# Designing a minibinder for an enterobacterial SnoaL-like domain

The target was a SnoaL-like domain from Enterobacterales: MSDAEALLARFTQFYTTLDAARLVDLPDVYHRDIHFIDPVGEHQGLSSLEAYFQRLISKLNTCCFTLTDIQHHDQQVSVCWQMAYAHPRLRRGALLRLEGISLLRFTEQRIIYQRDYYDMGAMLYEHIPLIGGVILQLKKRLQA

The starting design was an 83-residue minibinder: SQAELERLQRLLRRYQGDVRVLERIIRILKAKLARLKAAGASKAAIRDTQDRIDFAEVWKEAVEGPIAQTRQEIAEAKARMAQ

Modelled complex:
């Protein structure tokens, strides 16, 4: 098993079993200088990333990732995924799904860059043409 | 460093801008909800609009979460540069 394959196995295990107890394992997956970007925010370093994951997990009744199409070339990886999640304030705790793509770079057998692309705004804007320009502006901010 | 300070300041402005956009969306949705209730709209239509409000409010909270931390990091970076 190559070093890249071993790292991807740890990454996959971390996300498919994600909960508060797994956050001690962040240094096994992420480099100390990790730069993590998603539509919600941007985090530099393990402490910032751990705080973000703690806030995310603490608000969810459940969170489960399924990783599917993994493409690896050199020190770069792209991952397609689906997250199944339940938040008590969203649709009375119903199970919801979000699909996305992660772009990763790694060095020293750790992920040093991750950028997640997903559309959190889809539920807001599908049926509200009068605010379509506002939603498009927000969507551009999250995708940039 | 100066570069880190500038990154943090850009990040803070992004969070604050995102909050303002979400607040506008929430106001529009709440006005729609009030109109639907006054018109006697179906429970399904009312529930759908409430669900969108709930999503926008949770998203706003997620963006607001790091604001205090980012402000603190800016203050610390400025203090280090002044020493």
């Amino acid at each position: 098993m190559s070093d890249a394959e071993a790292l991807l196995a740890r990454f996959t295990q971390f996300y498919t079993t994600l909960d508060a107890a797994r956050l001690v394992d962040l240094p096994d997956v992420y480099h100390r200088d990790i730069h993590f970007i998603d539509p919600v925010g941007e985090h530099q370093g393990l402490s910032s990333l751990e705080a973000y994951f703690q806030r995310l997990i603490s608000k969810l009744n459940t969170c489960c990732f399924t990783l599917t199409d993994i493409q690896h070339h050199d020190q770069q990886v792209s991952v397609c995924w689906q997250m199944a999640y339940a938040h008590p304030r969203l649709r009375r705790g119903a199970l919801l799904r979000l699909e996305g793509i992660s772009l990763l770079r790694f060095t020293e057998q750790r992920i040093i860059y991750q950028r997640d692309y997903y559309d959190m705004g889809a539920m807001l804007y599908e049926h509200i043409p009068l605010i379509g320009g506002v939603i498009l502006q927000l969507k551009k901010r999250l995708q940039a | 460093s100066q570069a880190e300070l500038e990154r943090l300041q850009r990040l803070l402005r992004r969070y604050q801008g995102d909050v303002r956009v979400l607040e506008r969306i929430i106001r529009i949705l709440k006005a729609k909800l009030a109109r639907l209730k006054a018109a006697g709209a179906s429970k399904a239509a009312i529930r759908d609009t409430q669900d969108r409000i709930d999503f926008a409010e949770v998203w706003k909270e997620a963006v607001e979460g790091p604001i205090a931390q980012t402000r603190q990091e800016i203050a610390e970076a400025k203090a280090r540069m002044a020493q």

The site was bound by two helices of the minibinder. Helix 1 ran from the target's strand at G41 and E42 to its helical residues V134 and L138. Helix 2 covered a hydrophobic patch around the target's M120, M123 and L124, beside a basic loop carrying R89, R91 and R92.

All structures were predicted, and every effect on binding was a computational judgment of the modelled interface, not a measurement. Each new design was made from the best so far, called the working design, and compared with it.

## The basic loop and hydrophobic patch

The first substitution, D51V, replaced a binder aspartate that lay against the target's R91 and formed a salt bridge with it. Predicted binding was far weaker than for the working design, and the variant could not be placed reliably on the target. Valine cannot pair with arginine, so the lost charge was the likely cause. D51 was kept.

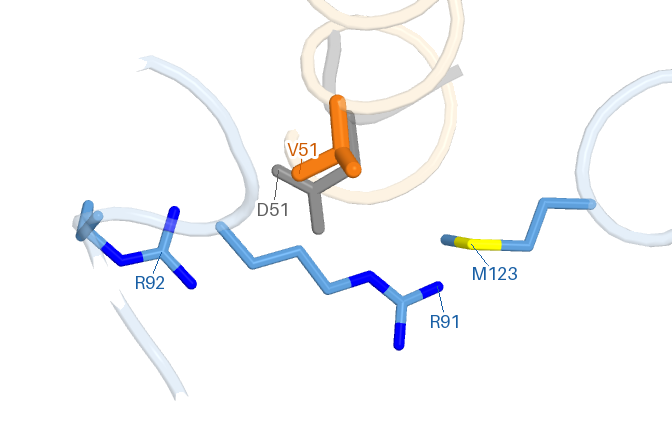
D51V, laid onto the earlier pose near target R91, R92 and M123, with the old side chain gray, the new one orange and target residues blue. Here and below, any dashes link polar atoms that lie close in one sampled model; the description keeps to bonds found in a majority of the models.

F55I changed a binder ring that nestled among the target's L90, M120, M123 and L124. The prediction was that this rendered the binder less potent. Isoleucine still reached L90 and M123 but lost M120 and L124, suggesting that it was too small to span the patch. F55 stayed.

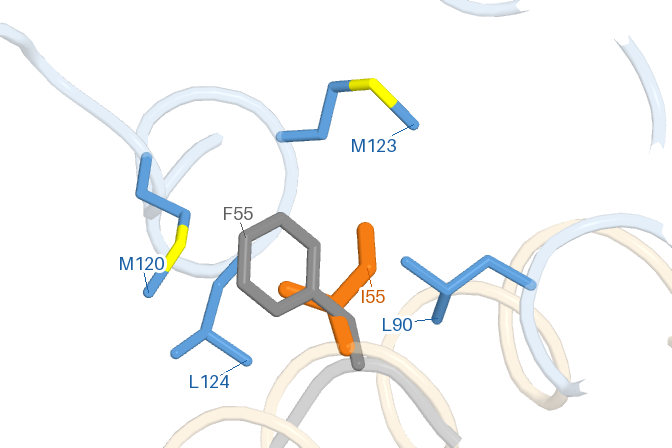
F55I among target L90, M120, M123 and L124.

The binder's R52 hydrogen-bonded to the backbone of target M123. With R52K in place, predicted binding was about the same. Lysine gave up that bond and rested against the target's H127 and I128, which may have compensated. The substitution was not adopted.

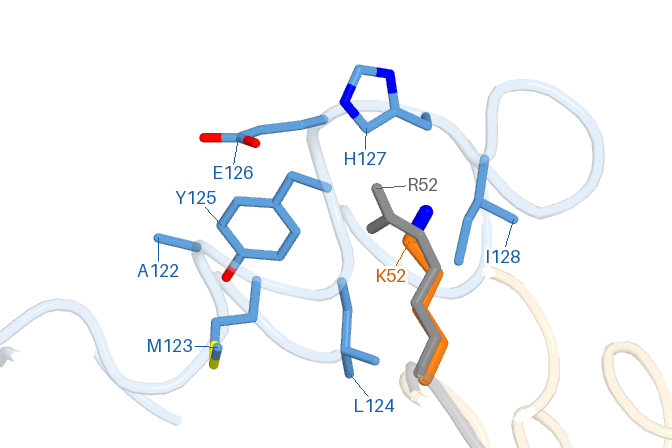
R52K beside the target segment from A122 to I128.

## The flanks of the patch

I28V shortened a helix 1 side chain that touched the target's I131. All told, the variant was expected to bind no differently. Valine preserved the contact, so the extra carbon apparently added little. The working design kept I28.

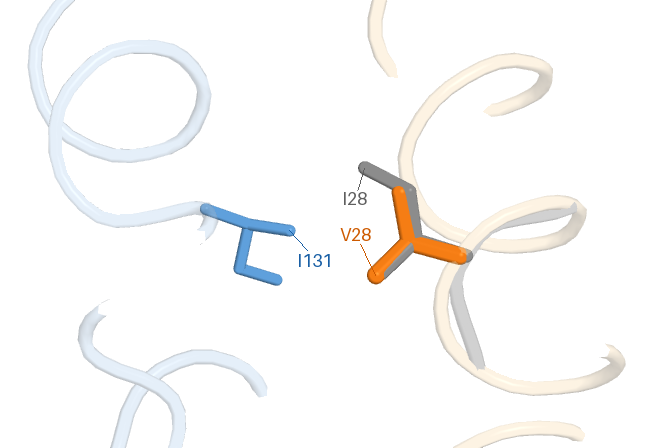
I28V next to target I131.

D54E lengthened a binder residue that only grazed the target's R89 and L90. Against the working design, computed binding was weaker. Glutamate gained a salt bridge with R89, but the binder's I25 lost touch with target I131, and its A56 with target L124. Those losses may have outweighed an exposed ion pair, though the contacts gave no firm explanation. D54 remained.

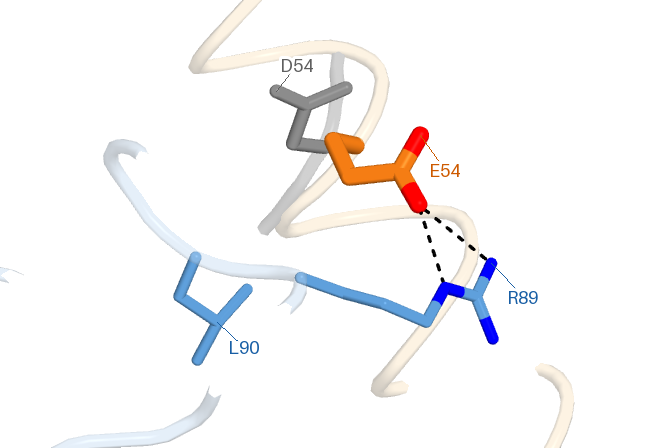
D54E near target R89 and L90.

The next design combined R7K and V58T. The binder's R7 had formed a salt bridge with target E42, while V58 sat against target H87, R89 and L90. The pair was predicted to make the binder much less potent, and no dependable complex emerged. Lysine has a shorter reach, and threonine puts a hydroxyl into a nonpolar contact, but neither could be blamed individually. Both were discarded.

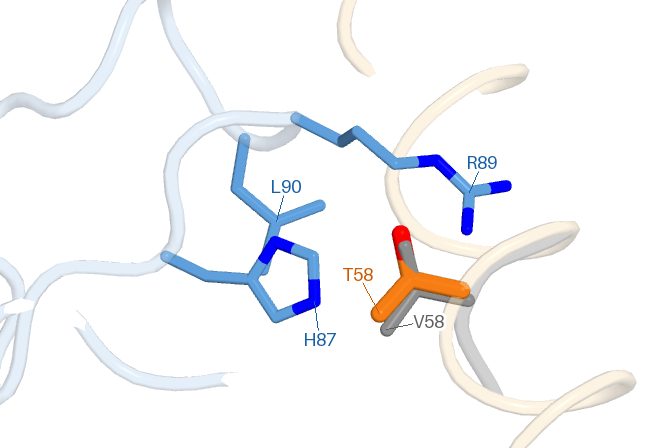
V58T, laid onto the earlier pose by target H87, R89 and L90.

R47Y and D54K altered a binder arginine close to the like-charged target R92, and the aspartate at the edge of target R89 and L90. With both in place, predicted binding was far weaker, and the binder's position was uncertain. Lysine may have been repelled by the basic loop, although the tyrosine could also have been responsible. Neither was retained.

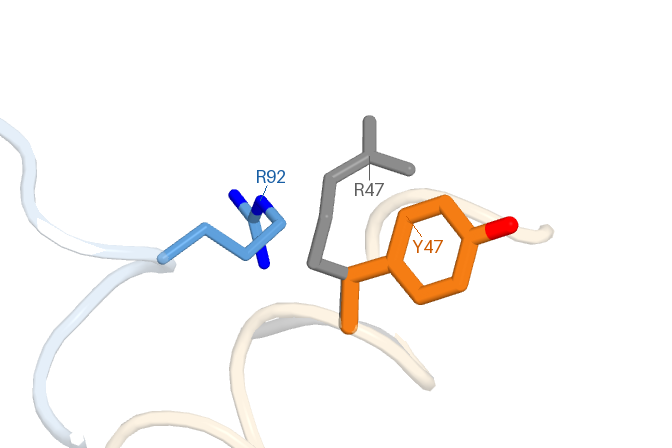
R47Y, laid onto the earlier pose near target R92.

R52L removed the binder side chain's ability to hydrogen-bond to the backbone of target M123. Overall, the variant was computed to bind about as well as the working design. Leucine leaned on the target's M123, L124 and H127. As with lysine, nonpolar contact seemed able to stand in for the bond. R52 was left in place.

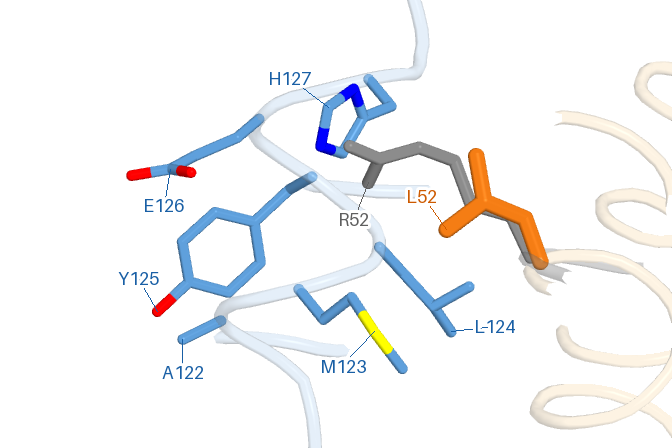
R52L beside the target segment from A122 to H127.

R52L was then paired with D18G, which removed a helix 1 side chain lying against target L138. Predicted binding was weaker than for the working design. Leucine made the same contacts as before, glycine made no lasting ones, and the binder's R14 lost its hydrogen bond to the backbone of target P39. Since R52L alone had been neutral, D18G was the likely cause, perhaps because glycine also loosens helices. The pair was dropped.

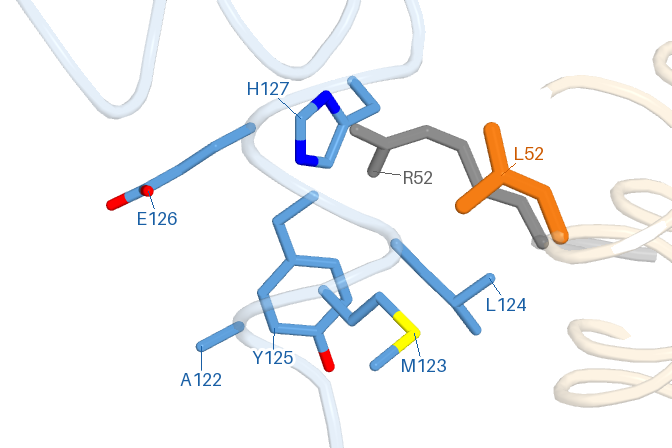
R52L, here in the design with D18G, beside target A122 to H127.

## The rim of the site

D48S and G65L changed binder residues that only brushed the target's R91 and R55, respectively. Together they were expected to lower potency. Leucine settled against R55, but serine had no stable partner, and the binder's I25 lost target I131. Removing an acid near the basic loop might have mattered, as might the added bulk; the effects were not separated. Neither substitution was carried forward.

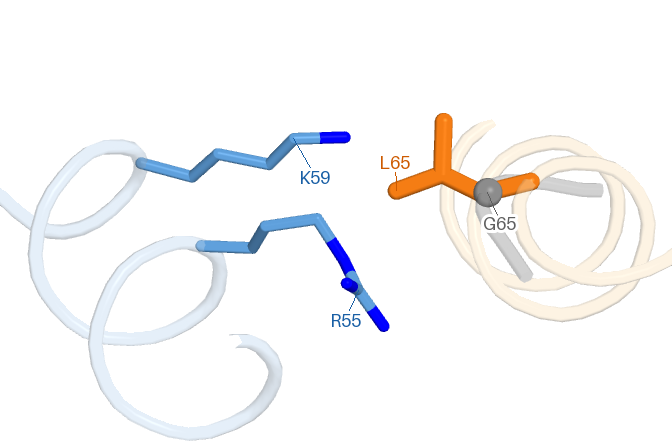
G65L near target R55 and K59.

Next came R14Y with P66Q. The binder's R14 had hydrogen-bonded to the backbone of target P39 and R141, whereas P66 had only slight contact with target R55. With these substitutions, modelled binding was much weaker, and no trustworthy arrangement was found. Tyrosine may have been unable to reproduce arginine's bonds, but a role for glutamine could not be excluded. Both were set aside.

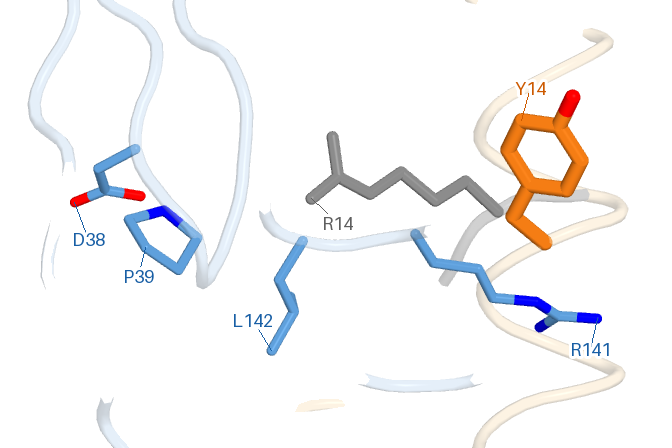
R14Y, laid onto the earlier pose among target D38, P39, R141 and L142.

R14A changed the same backbone-bonding arginine alone. On balance, the variant was predicted to bind more weakly. Alanine hardly reached target R141, and the binder's W59 lost target M120, although its Q69 gained a hydrogen bond to target S48. The long, polar arginine probably helped anchor helix 1, and it was kept.

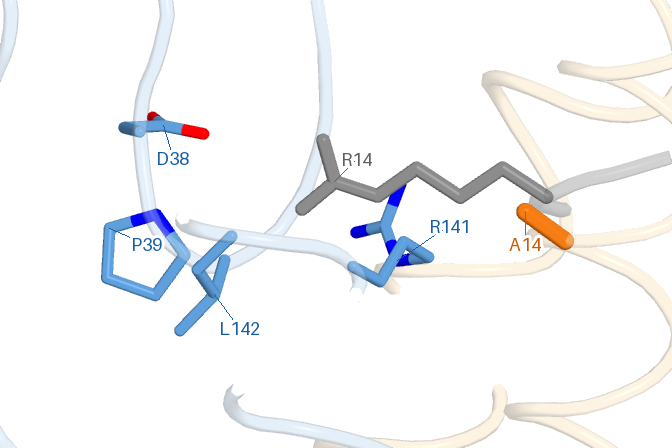
R14A among target D38, P39, R141 and L142.

## The face of helix 2

D51K and R52W replaced the binder's salt bridge partner for target R91 and its hydrogen bond donor to the M123 backbone. Relative to the working design, predicted binding was far weaker, with no credible bound structure. Charge reversal beside R91 was a plausible cause, consistent with D51V, though the bulky tryptophan was never tested alone. Both were rejected.

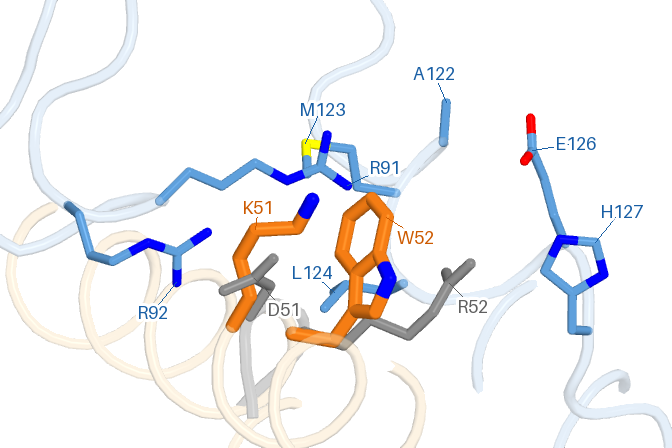
D51K and R52W, laid onto the earlier pose near target R91, R92, M123, L124 and H127.

A62M extended a small binder side chain that scarcely met target V40. The prediction was a more potent binder. Methionine contacted both V40 and M120 of the target, so its flexible, nonpolar chain probably filled space that alanine had left empty. This variant became the working design.

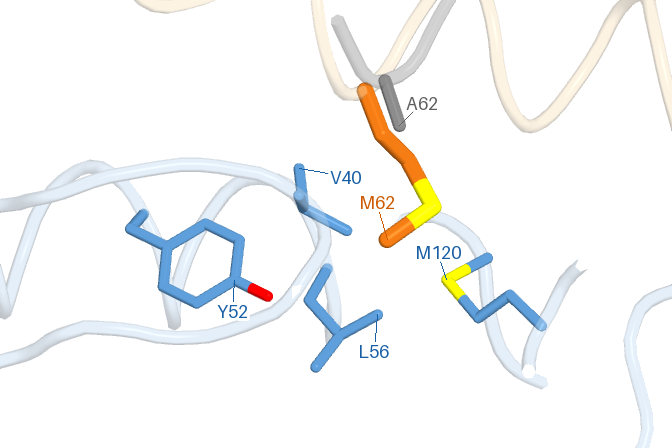
A62M among target V40, Y52, L56 and M120.

## Contacts along both helices

D18K and P66N were added to that design, in which the binder's D18 no longer had a consistent target contact and P66 just skimmed target R55. With both in place, predicted binding was far stronger.

Lysine hydrogen-bonded to the backbone of target P39 and L142 and lay along L142. Asparagine rested on target Y52 and hydrogen-bonded to R55. Elsewhere, the binder's R14 gained a salt bridge with target E42, and its V21 and L22 reached target R141 and L142, while its R52 lost the bond to M123. Lysine can donate hydrogen bonds to backbone carbonyls, as aspartate ordinarily cannot, and replacing proline may have relaxed helix 2. The credit could not be divided, and both substitutions entered the working design.

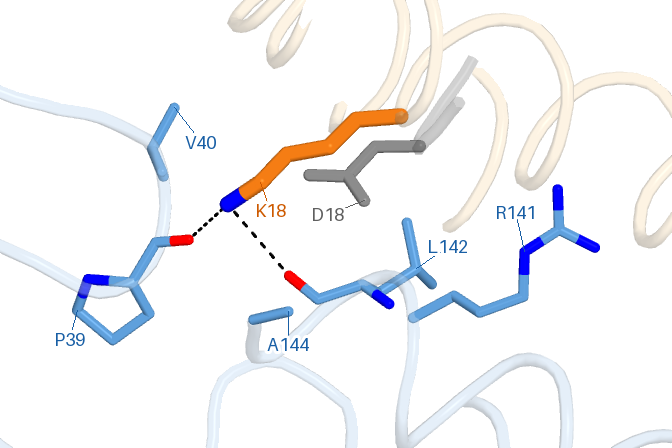
D18K among target P39, V40, R141, L142 and A144.

R7H changed a binder arginine that formed a salt bridge with target E42. All told, the variant was expected to bind no differently. Histidine hydrogen-bonded to E42, which apparently sufficed, perhaps because the binder's R14 now paired with that glutamate too. R7 was retained.

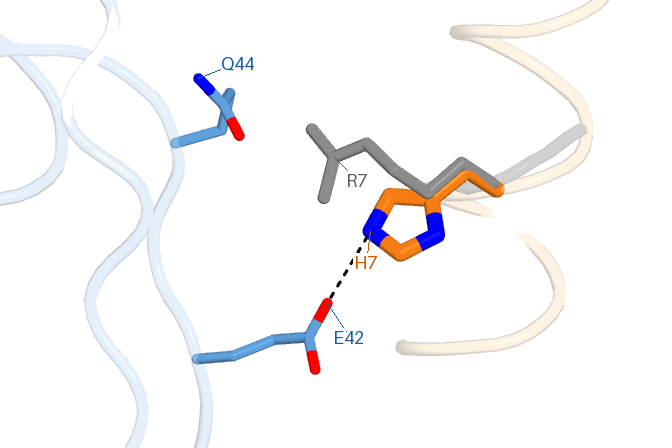
R7H near target E42 and Q44.

## What the predictions favored

The best design carried D18K, A62M and P66N, and was predicted to bind far more strongly than the start, with a confidently modelled interface: SQAELERLQRLLRRYQGKVRVLERIIRILKAKLARLKAAGASKAAIRDTQDRIDFAEVWKEMVEGNIAQTRQEIAEAKARMAQ

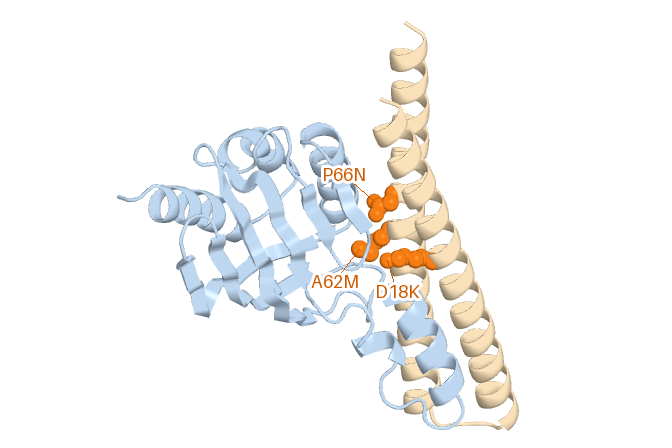
The final complex, with the target pale blue, the binder pale orange and the side chains that differ from the start as orange spheres.

At the center, the predictions favored large hydrophobic binder side chains: phenylalanine at 55 across the target's patch, and methionine at 62 reaching target V40, L56 and M120. The binder's W59 and V58 completed this core, though W59 was never varied and V58 changed only in a pair. Toward the target's basic loop, they favored aspartate at binder position 51, with E61 supplying further, untested salt bridges.

Around the core, they favored long hydrogen bond donors on helix 1, R14 facing target E42 and K18 facing the backbone of target P39 and L142, together with N66 on helix 2 beside target Y52 and R55. The evidence for K18 and N66 was joint. Binder positions 7, 28 and 52 tolerated histidine, valine, and lysine or leucine, respectively.

The predictions argued against removing the acid at binder position 51, shrinking F55 or R14, and probably placing glycine at 18. Lysine facing the basic loop was also suspect, though tested only in pairs. Even a complementary charge needed to fit, since glutamate at 54 added a salt bridge yet weakened predicted binding.